Researcher: The target is a glutamyl-tRNA amidotransferase, or possibly one domain of it, from an unclassified Candidatus Eisenbacteria organism.

Target sequence: MTDTSILSRIQSDLIAAMKSQDAHALSTLRMLKAALMEAKTKKPKDTALSGEEENAVLQRYVKQRREAIEELSKRGEAERVASEEREIAVTMRYLPQPLAEGELEKLVRAAIARTGAAGPKDAGKVIGAVMAEVKGRAEGGVVSKLVRQALGG

Starting nanobody: QWQLVESGGGLVQAGGSLRLSCTASGFPVDDALMAWYRQTAGNEREWVAFIGISGTTYYAKSVKGRFTISRDNAKNTVYLQMNSLKPEDTAVYYCATARFLPQPPKPSLYWGQGTPVTVSS

Modelled complex:
Amino acid sequence: MTDTSILSRIQSDLIAAMKSQDAHALSTLRMLKAALMEAKTKKPKDTALSGEEENAVLQRYVKQRREAIEELSKRGEAERVASEEREIAVTMRYLPQPLAEGELEKLVRAAIARTGAAGPKDAGKVIGAVMAEVKGRAEGGVVSKLVRQALGG
Amino acid sequence: QWQLVESGGGLVQAGGSLRLSCTASGFPVDDALMAWYRQTAGNEREWVAFIGISGTTYYAKSVKGRFTISRDNAKNTVYLQMNSLKPEDTAVYYCATARFLPQPPKPSLYWGQGTPVTVSS
Repeated sequence: MTDTSILSRIQSDLIAAMKSQDAHALSTLRMLKAALMEAKTKKPKDTALSGEEENAVLQRYVKQRREAIEELSKRGEAERVASEEREIAVTMRYLPQPLAEGELEKLVRAAIARTGAAGPKDAGKVIGAVMAEVKGRAEGGVVSKLVRQALGG
Repeated sequence: QWQLVESGGGLVQAGGSLRLSCTASGFPVDDALMAWYRQTAGNEREWVAFIGISGTTYYAKSVKGRFTISRDNAKNTVYLQMNSLKPEDTAVYYCATARFLPQPPKPSLYWGQGTPVTVSS
């Protein structure tokens, strides 16, 4: 994982988006910067967000967009869904690349072996072990599904 | 020039399966929201499924678990795999896209010509 902060990368890319007149990217990047700065204000002065804290801010932004999309989809509002999906696409550029499904399945199997899990009652400890290892490269819902499938659920 | 061409419609028995295709030209399918809608006579078009730029899929409640939307970027094609078909799924199925224009940045909704699907009892 790189030590370059997400906030720093966004600030650099804001300049590029202004030069290219990419209004949609610019709007999304401004919203992401605002969200990161808000999270930073909750910390002591001169304390930077950790990479994990930055990831959490952006993943929360993505989650909010997906919740909006689910509601908009029920009404078939394709144009608004497209707008939200583009915001997610811009935001995902700053998050760690998602693990491939086969790679995630290997991590699940390794976590089952490592924790000694035997059945569905052990799902929580396996999920917790996997989530700690993926460090934001997989969604909890995807991990939970794969763990339950692997444990016979 | 942008085009959406649907294919794969036809007559199928209840419980059967059918795979619809929508081939796009003029733009990459992974740079736009791609959608399937359907329409029965006398009714408005009903949303069926979306696949977003991210690859995330979304389904109407009436088809969730039975239909799967997917895409093949190399063929610039979006698919709708329809399983466990019911007579209620009988409709004309439309491929659609919502894509931002560069300036002004707003989505535009575009439709294919439609492909009819009939599910017999």

Where is the site?

Modeller: It spans helices and loops around target residues 21 to 24 and 69 to 86. All structures and binding effects here are computed predictions, not measurements. Numbering runs sequentially along each chain, without an antibody scheme.

Researcher: Does L33K, in the binder's CDR1, cost us any binding?

Modeller: Yes, predicted binding weakens, so we keep the starting design. Neither version can be placed reliably on the target, so contacts cannot explain why charged lysine fares worse than leucine.

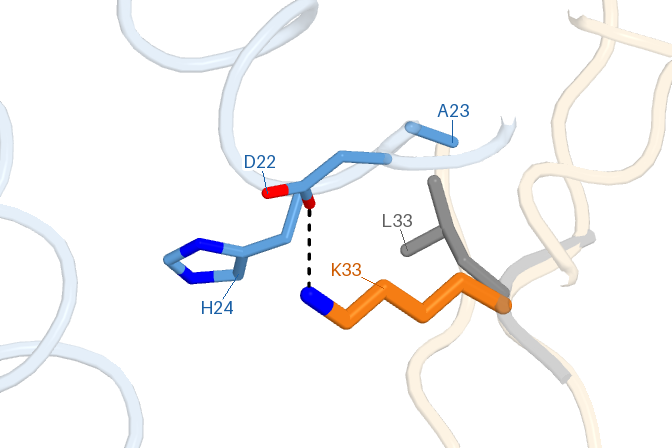
L33K near target D22, A23 and H24, with the old binder laid onto the new pose (old side chain gray, new orange, target blue). Here and below, any dashes link polar atoms that lie close in one sampled model; the discussion ignores those that don't recur across predictions.

Researcher: Suppose G52L were introduced into CDR2. What would happen?

Modeller: Predicted binding improves greatly, making this the best design so far. The binder now has a credible pose, with its L52 against target V81 and E85. Replacing glycine may fill empty space, restrain the loop, or both.

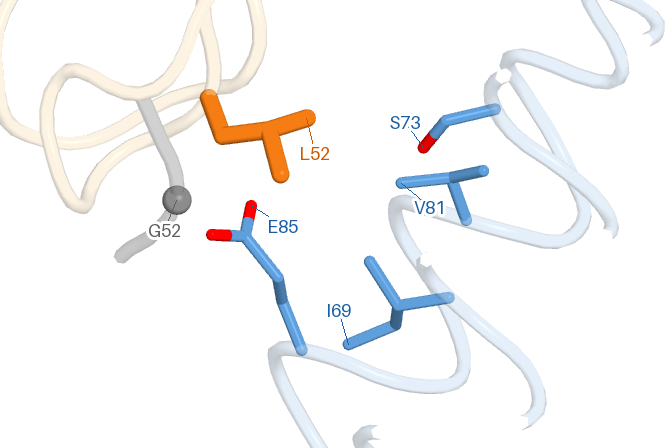
G52L with target I69, S73, V81 and E85.

Researcher: Following P104H in CDR3, how does the binder compare with the best design so far?

Modeller: It is predicted to bind better, and we keep the mutation. Proline makes no consistent contact, and histidine only brushes target A23 and H24. However, binder Q103 now rests against target Q21 and hydrogen-bonds to it, including backbone to backbone. Removing the rigid proline may let its neighbour settle there.

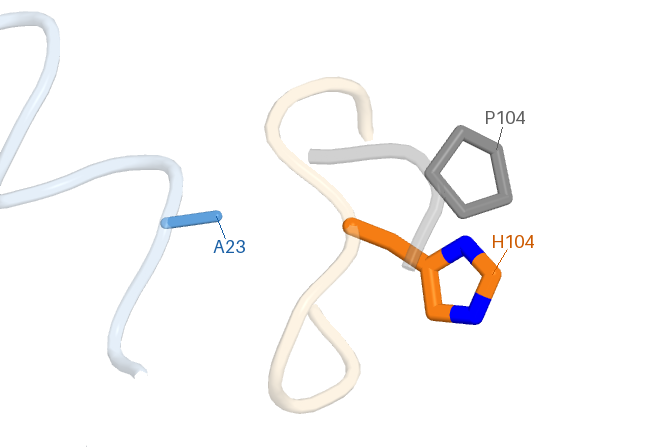
P104H beside target A23.

Researcher: Are F100K and H104Y, together in CDR3, likely to hurt?

Modeller: Yes, modelled binding is far worse. Binder F100 lies against target H24, A82, S83 and R86. Of these, lysine keeps only H24, while adding a salt bridge to target D22. Tyrosine grazes target A23, and binder Q103 loses its hold on target Q21. Losing the phenyl ring is a plausible cause, but either mutation could contribute.

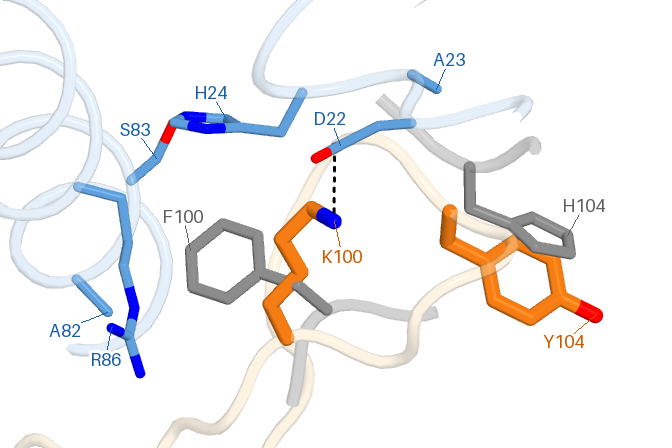
F100K and H104Y with target D22, A23, H24, A82, S83 and R86.

Researcher: Does F100G alone cost us anything?

Modeller: Yes, predicted binding drops. Glycine retains only a faint contact with target R86, and binder Q103 loses its hydrogen bonds to target Q21. New packing elsewhere, such as binder P107 on target A82, does not compensate. The ring seems both to cover its own patch and to support the loop.

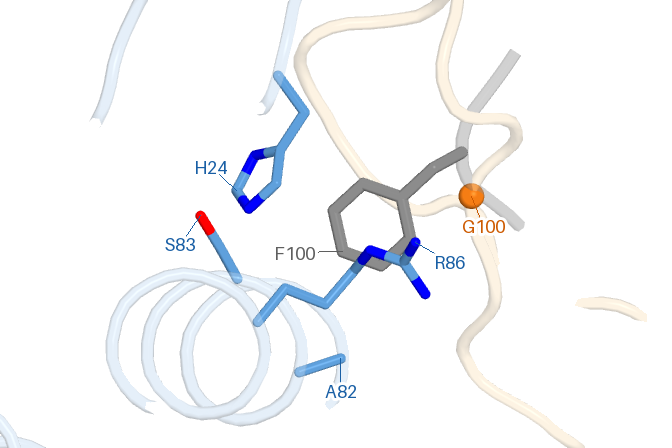
F100G with target H24, A82, S83 and R86.

Researcher: Suppose we put S54Y into CDR2?

Modeller: Little change in binding is expected, so serine stays. Serine skims target E85, and tyrosine skims both E85 and I88. The larger ring apparently finds little to settle against at this edge of the interface.

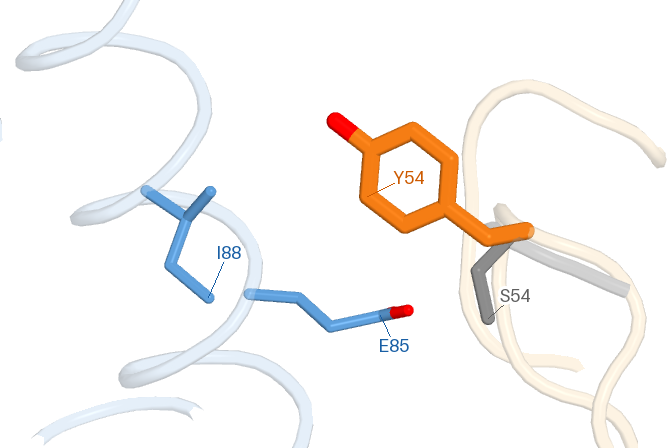
S54Y near target E85 and I88.

Researcher: With S54H and F100E, how does the mutant compare?

Modeller: Its computed binding is far worse than that of the best design so far. Histidine, like serine, just reaches target E85. Glutamate contacts target H24 and forms a salt bridge with R86, but gives up the ring's packing on A82 and S83. Binder Q103 also loses its backbone bond to target Q21. Pairing charges does not rescue this combination.

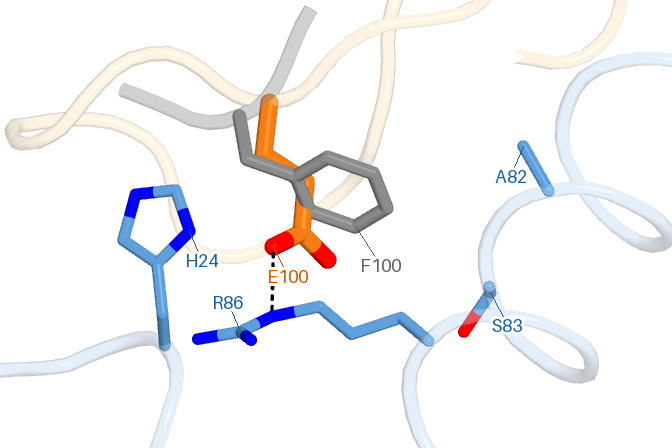
F100E with target H24, A82, S83 and R86.

Researcher: Is S54M, together with L109Y in CDR3, likely to hurt?

Modeller: Yes, the predicted loss is large. Methionine only brushes target R66 and E85. Leucine 109 packs against target E79 and bonds to it through the binder backbone. Tyrosine instead bonds to that glutamate's backbone and packs against target A78 and E79, while binder W47 loses target R75. The extra bulk may shift the binder, though neither mutation is isolated.

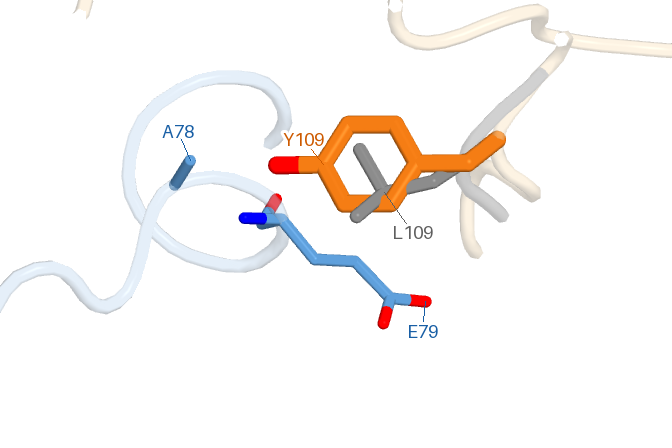
L109Y beside target A78 and E79.

Researcher: Does P105L in CDR3 cost any binding?

Modeller: No, predicted binding holds, but without a gain we keep proline. It sits against target A23, whereas leucine makes glancing contacts with A23, H24 and S27. The added hydrophobic surface seems to go mostly unused.

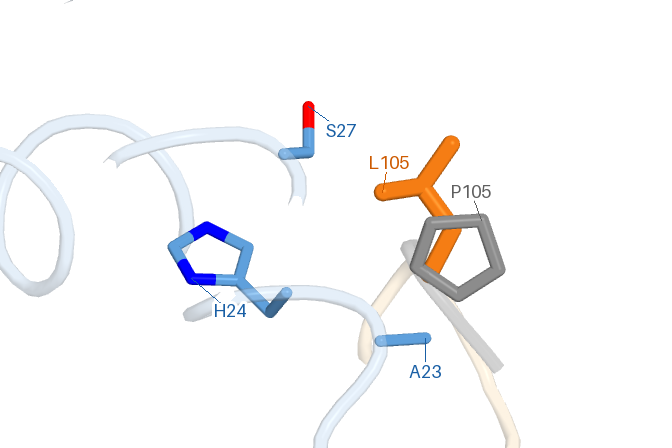
P105L with target A23, H24 and S27.

Researcher: What would happen if Q103K and L109D were introduced?

Modeller: Binding would be expected to weaken sharply. Lysine only grazes target S20 and Q21, without glutamine's hydrogen bonds. Aspartate loses leucine's packing and backbone bond, and brings a negative charge close to target E79. Repulsion is plausible, but the two mutations' effects cannot be separated.

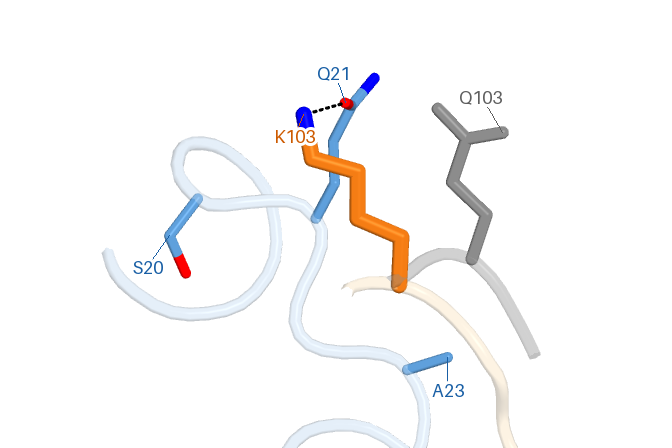
Q103K near target S20, Q21 and A23.

Researcher: After L52N in CDR2 and P102T in CDR3, where does the binder stand?

Modeller: It is modelled to bind comparably, and neither mutation is kept. Asparagine gives up packing on target V81 but hydrogen-bonds to E85, while binder I53 loses its backbone bond and packing with that glutamate. Threonine, like proline, hardly reaches the target around Q21. Gains and losses may cancel, suggesting that position 52 need not be hydrophobic.

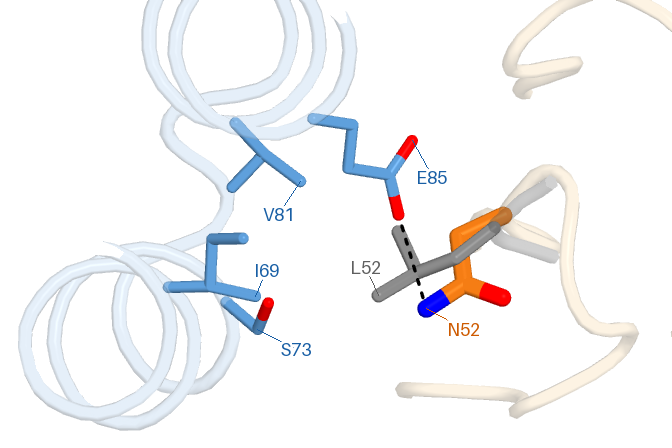
L52N with target I69, S73, V81 and E85.

Researcher: Is P105R likely to harm the interaction?

Modeller: No, predicted binding stays about the same, and proline remains. Arginine preserves the packing on target A23 and extends it to S27, but finds no salt bridge. An added contact need not bring an advantage.

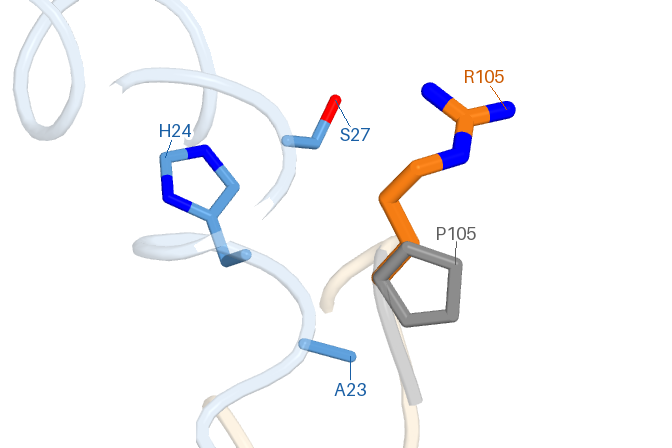
P105R with target A23, H24 and S27.

Researcher: Do L52I and I53V, both in CDR2, cost us anything?

Modeller: No, the mutant gains predicted binding and becomes the best design so far. Isoleucine lightly touches target I69, S73, V81 and E85, where leucine packs against the latter two. Valine preserves position 53's backbone bond and packing with target E85, and binder L33 loses target A82. These contacts do not explain the gain, which belongs to the pair.

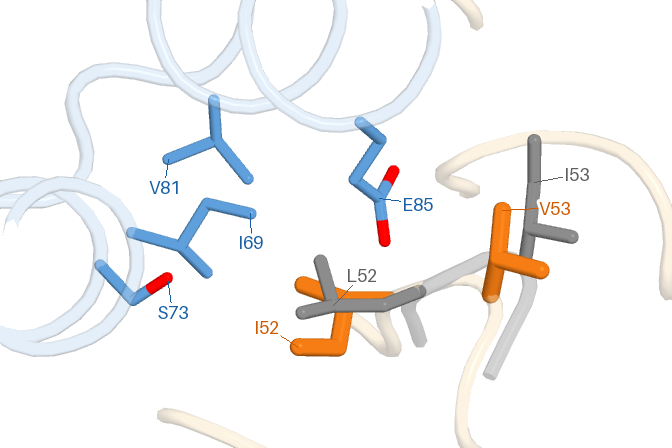
L52I and I53V with target I69, S73, V81 and E85.

Researcher: Suppose F100T were added to that design?

Modeller: Binding is predicted to weaken. Small, polar threonine just reaches target R86 and gives up the ring's packing across H24, A82 and S83. Binder Q103 again loses its backbone bond to target Q21, which fits the idea that the ring braces CDR3.

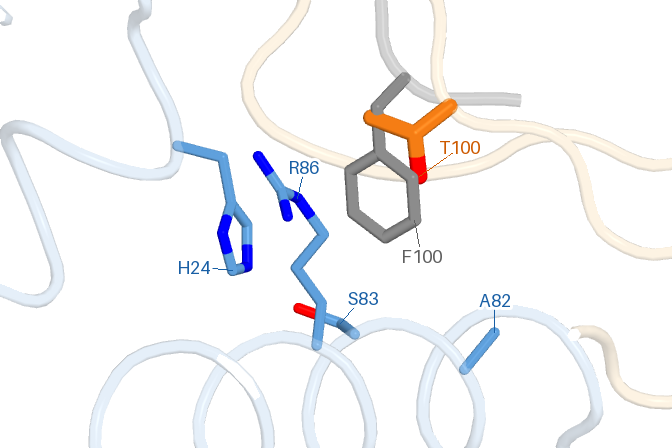
F100T with target H24, A82, S83 and R86.

Researcher: Following A98D and F100L in CDR3, how does the binder compare?

Modeller: Its predicted binding is far worse, and its placement becomes unreliable. Beforehand, alanine lightly touches target A82, part of the patch the phenyl ring covers. A charge there could be costly, and leucine may be a poor substitute for a flat ring, but there are no dependable new contacts to judge by.

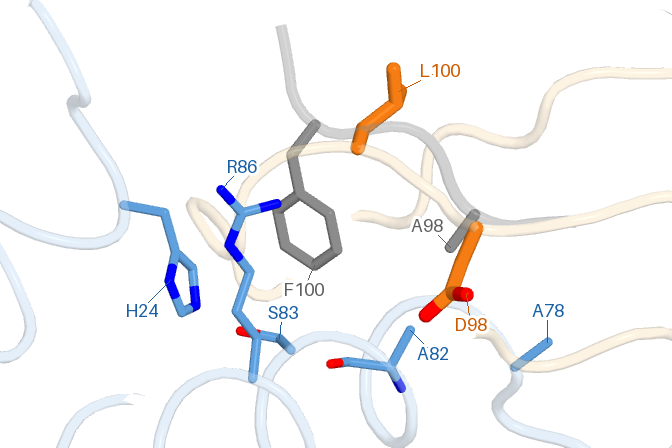
A98D and F100L laid onto the earlier design's pose, with target H24, A78, A82, S83 and R86.

Researcher: Would Q103Y with P105S be likely to hurt?

Modeller: No, computed binding is much the same, and neither is carried forward. Tyrosine keeps glutamine's packing and hydrogen bonding with target Q21, including the backbone pairing. Serine sits against target A23 as proline does.

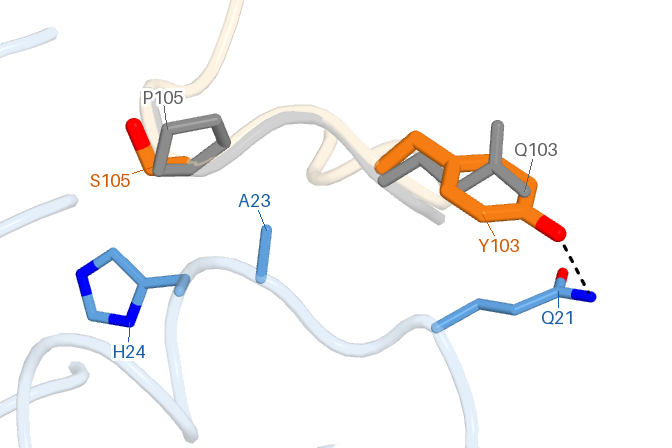
Q103Y and P105S near target Q21, A23 and H24.

Researcher: Does Q103R cost any binding?

Modeller: No, it is predicted to hold level, so glutamine stays. Arginine makes the same kinds of contact with target Q21. A bond between backbones needs no particular side chain, which may explain the tolerance. It also suggests that positive charge alone does not explain the Q103K and L109D result.

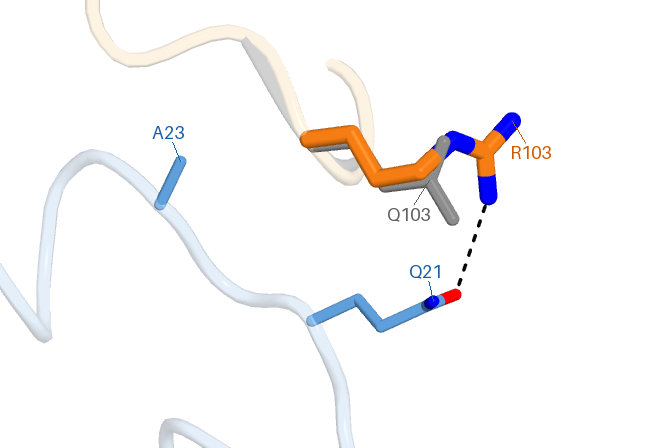
Q103R near target Q21 and A23.

Researcher: Which design ranks best overall?

Modeller: The one carrying G52I, I53V and P104H relative to the start. Its predicted binding is far better, and its modelled interface is confident.

Its sequence: QWQLVESGGGLVQAGGSLRLSCTASGFPVDDALMAWYRQTAGNEREWVAFIIVSGTTYYAKSVKGRFTISRDNAKNTVYLQMNSLKPEDTAVYYCATARFLPQHPKPSLYWGQGTPVTVSS

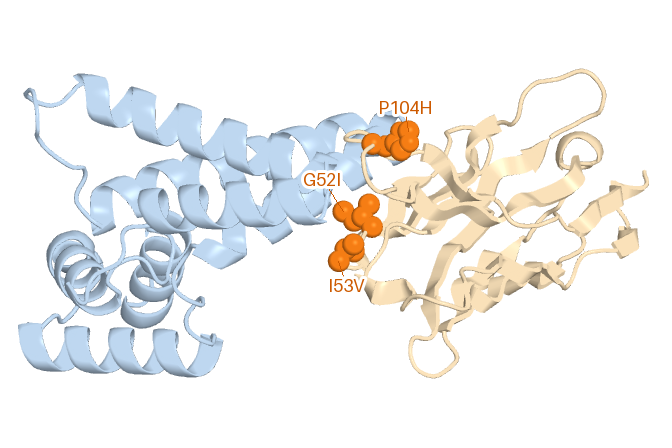
The whole final complex, with the target pale blue, the binder pale orange and side chains that differ from the start as orange spheres.

Researcher: What does this target want from a binder?

Modeller: The predictions favor phenylalanine at binder position 100, spanning target H24, A82, S83 and R86. Elsewhere in CDR3, they favor backbone pairing between position 103 and target Q21, histidine over proline at 104, and leucine at 109 against target E79. In CDR2, isoleucine and valine at 52 and 53 do best together, with the backbone of 53 bonded to target E85.

Binder L33, W47, F50, Y58 and P107 add largely hydrophobic and aromatic packing along target residues 73 to 83, though alternatives there are mostly unexplored. Binder positions 103 and 105 accept varied side chains.

In the binder, the predictions argue against glycine at 52, lysine at 33 and small residues at 100. Charge at 98 or 100, leucine at 100, and aspartate or tyrosine at 109 also look risky, although that evidence comes only from paired mutations.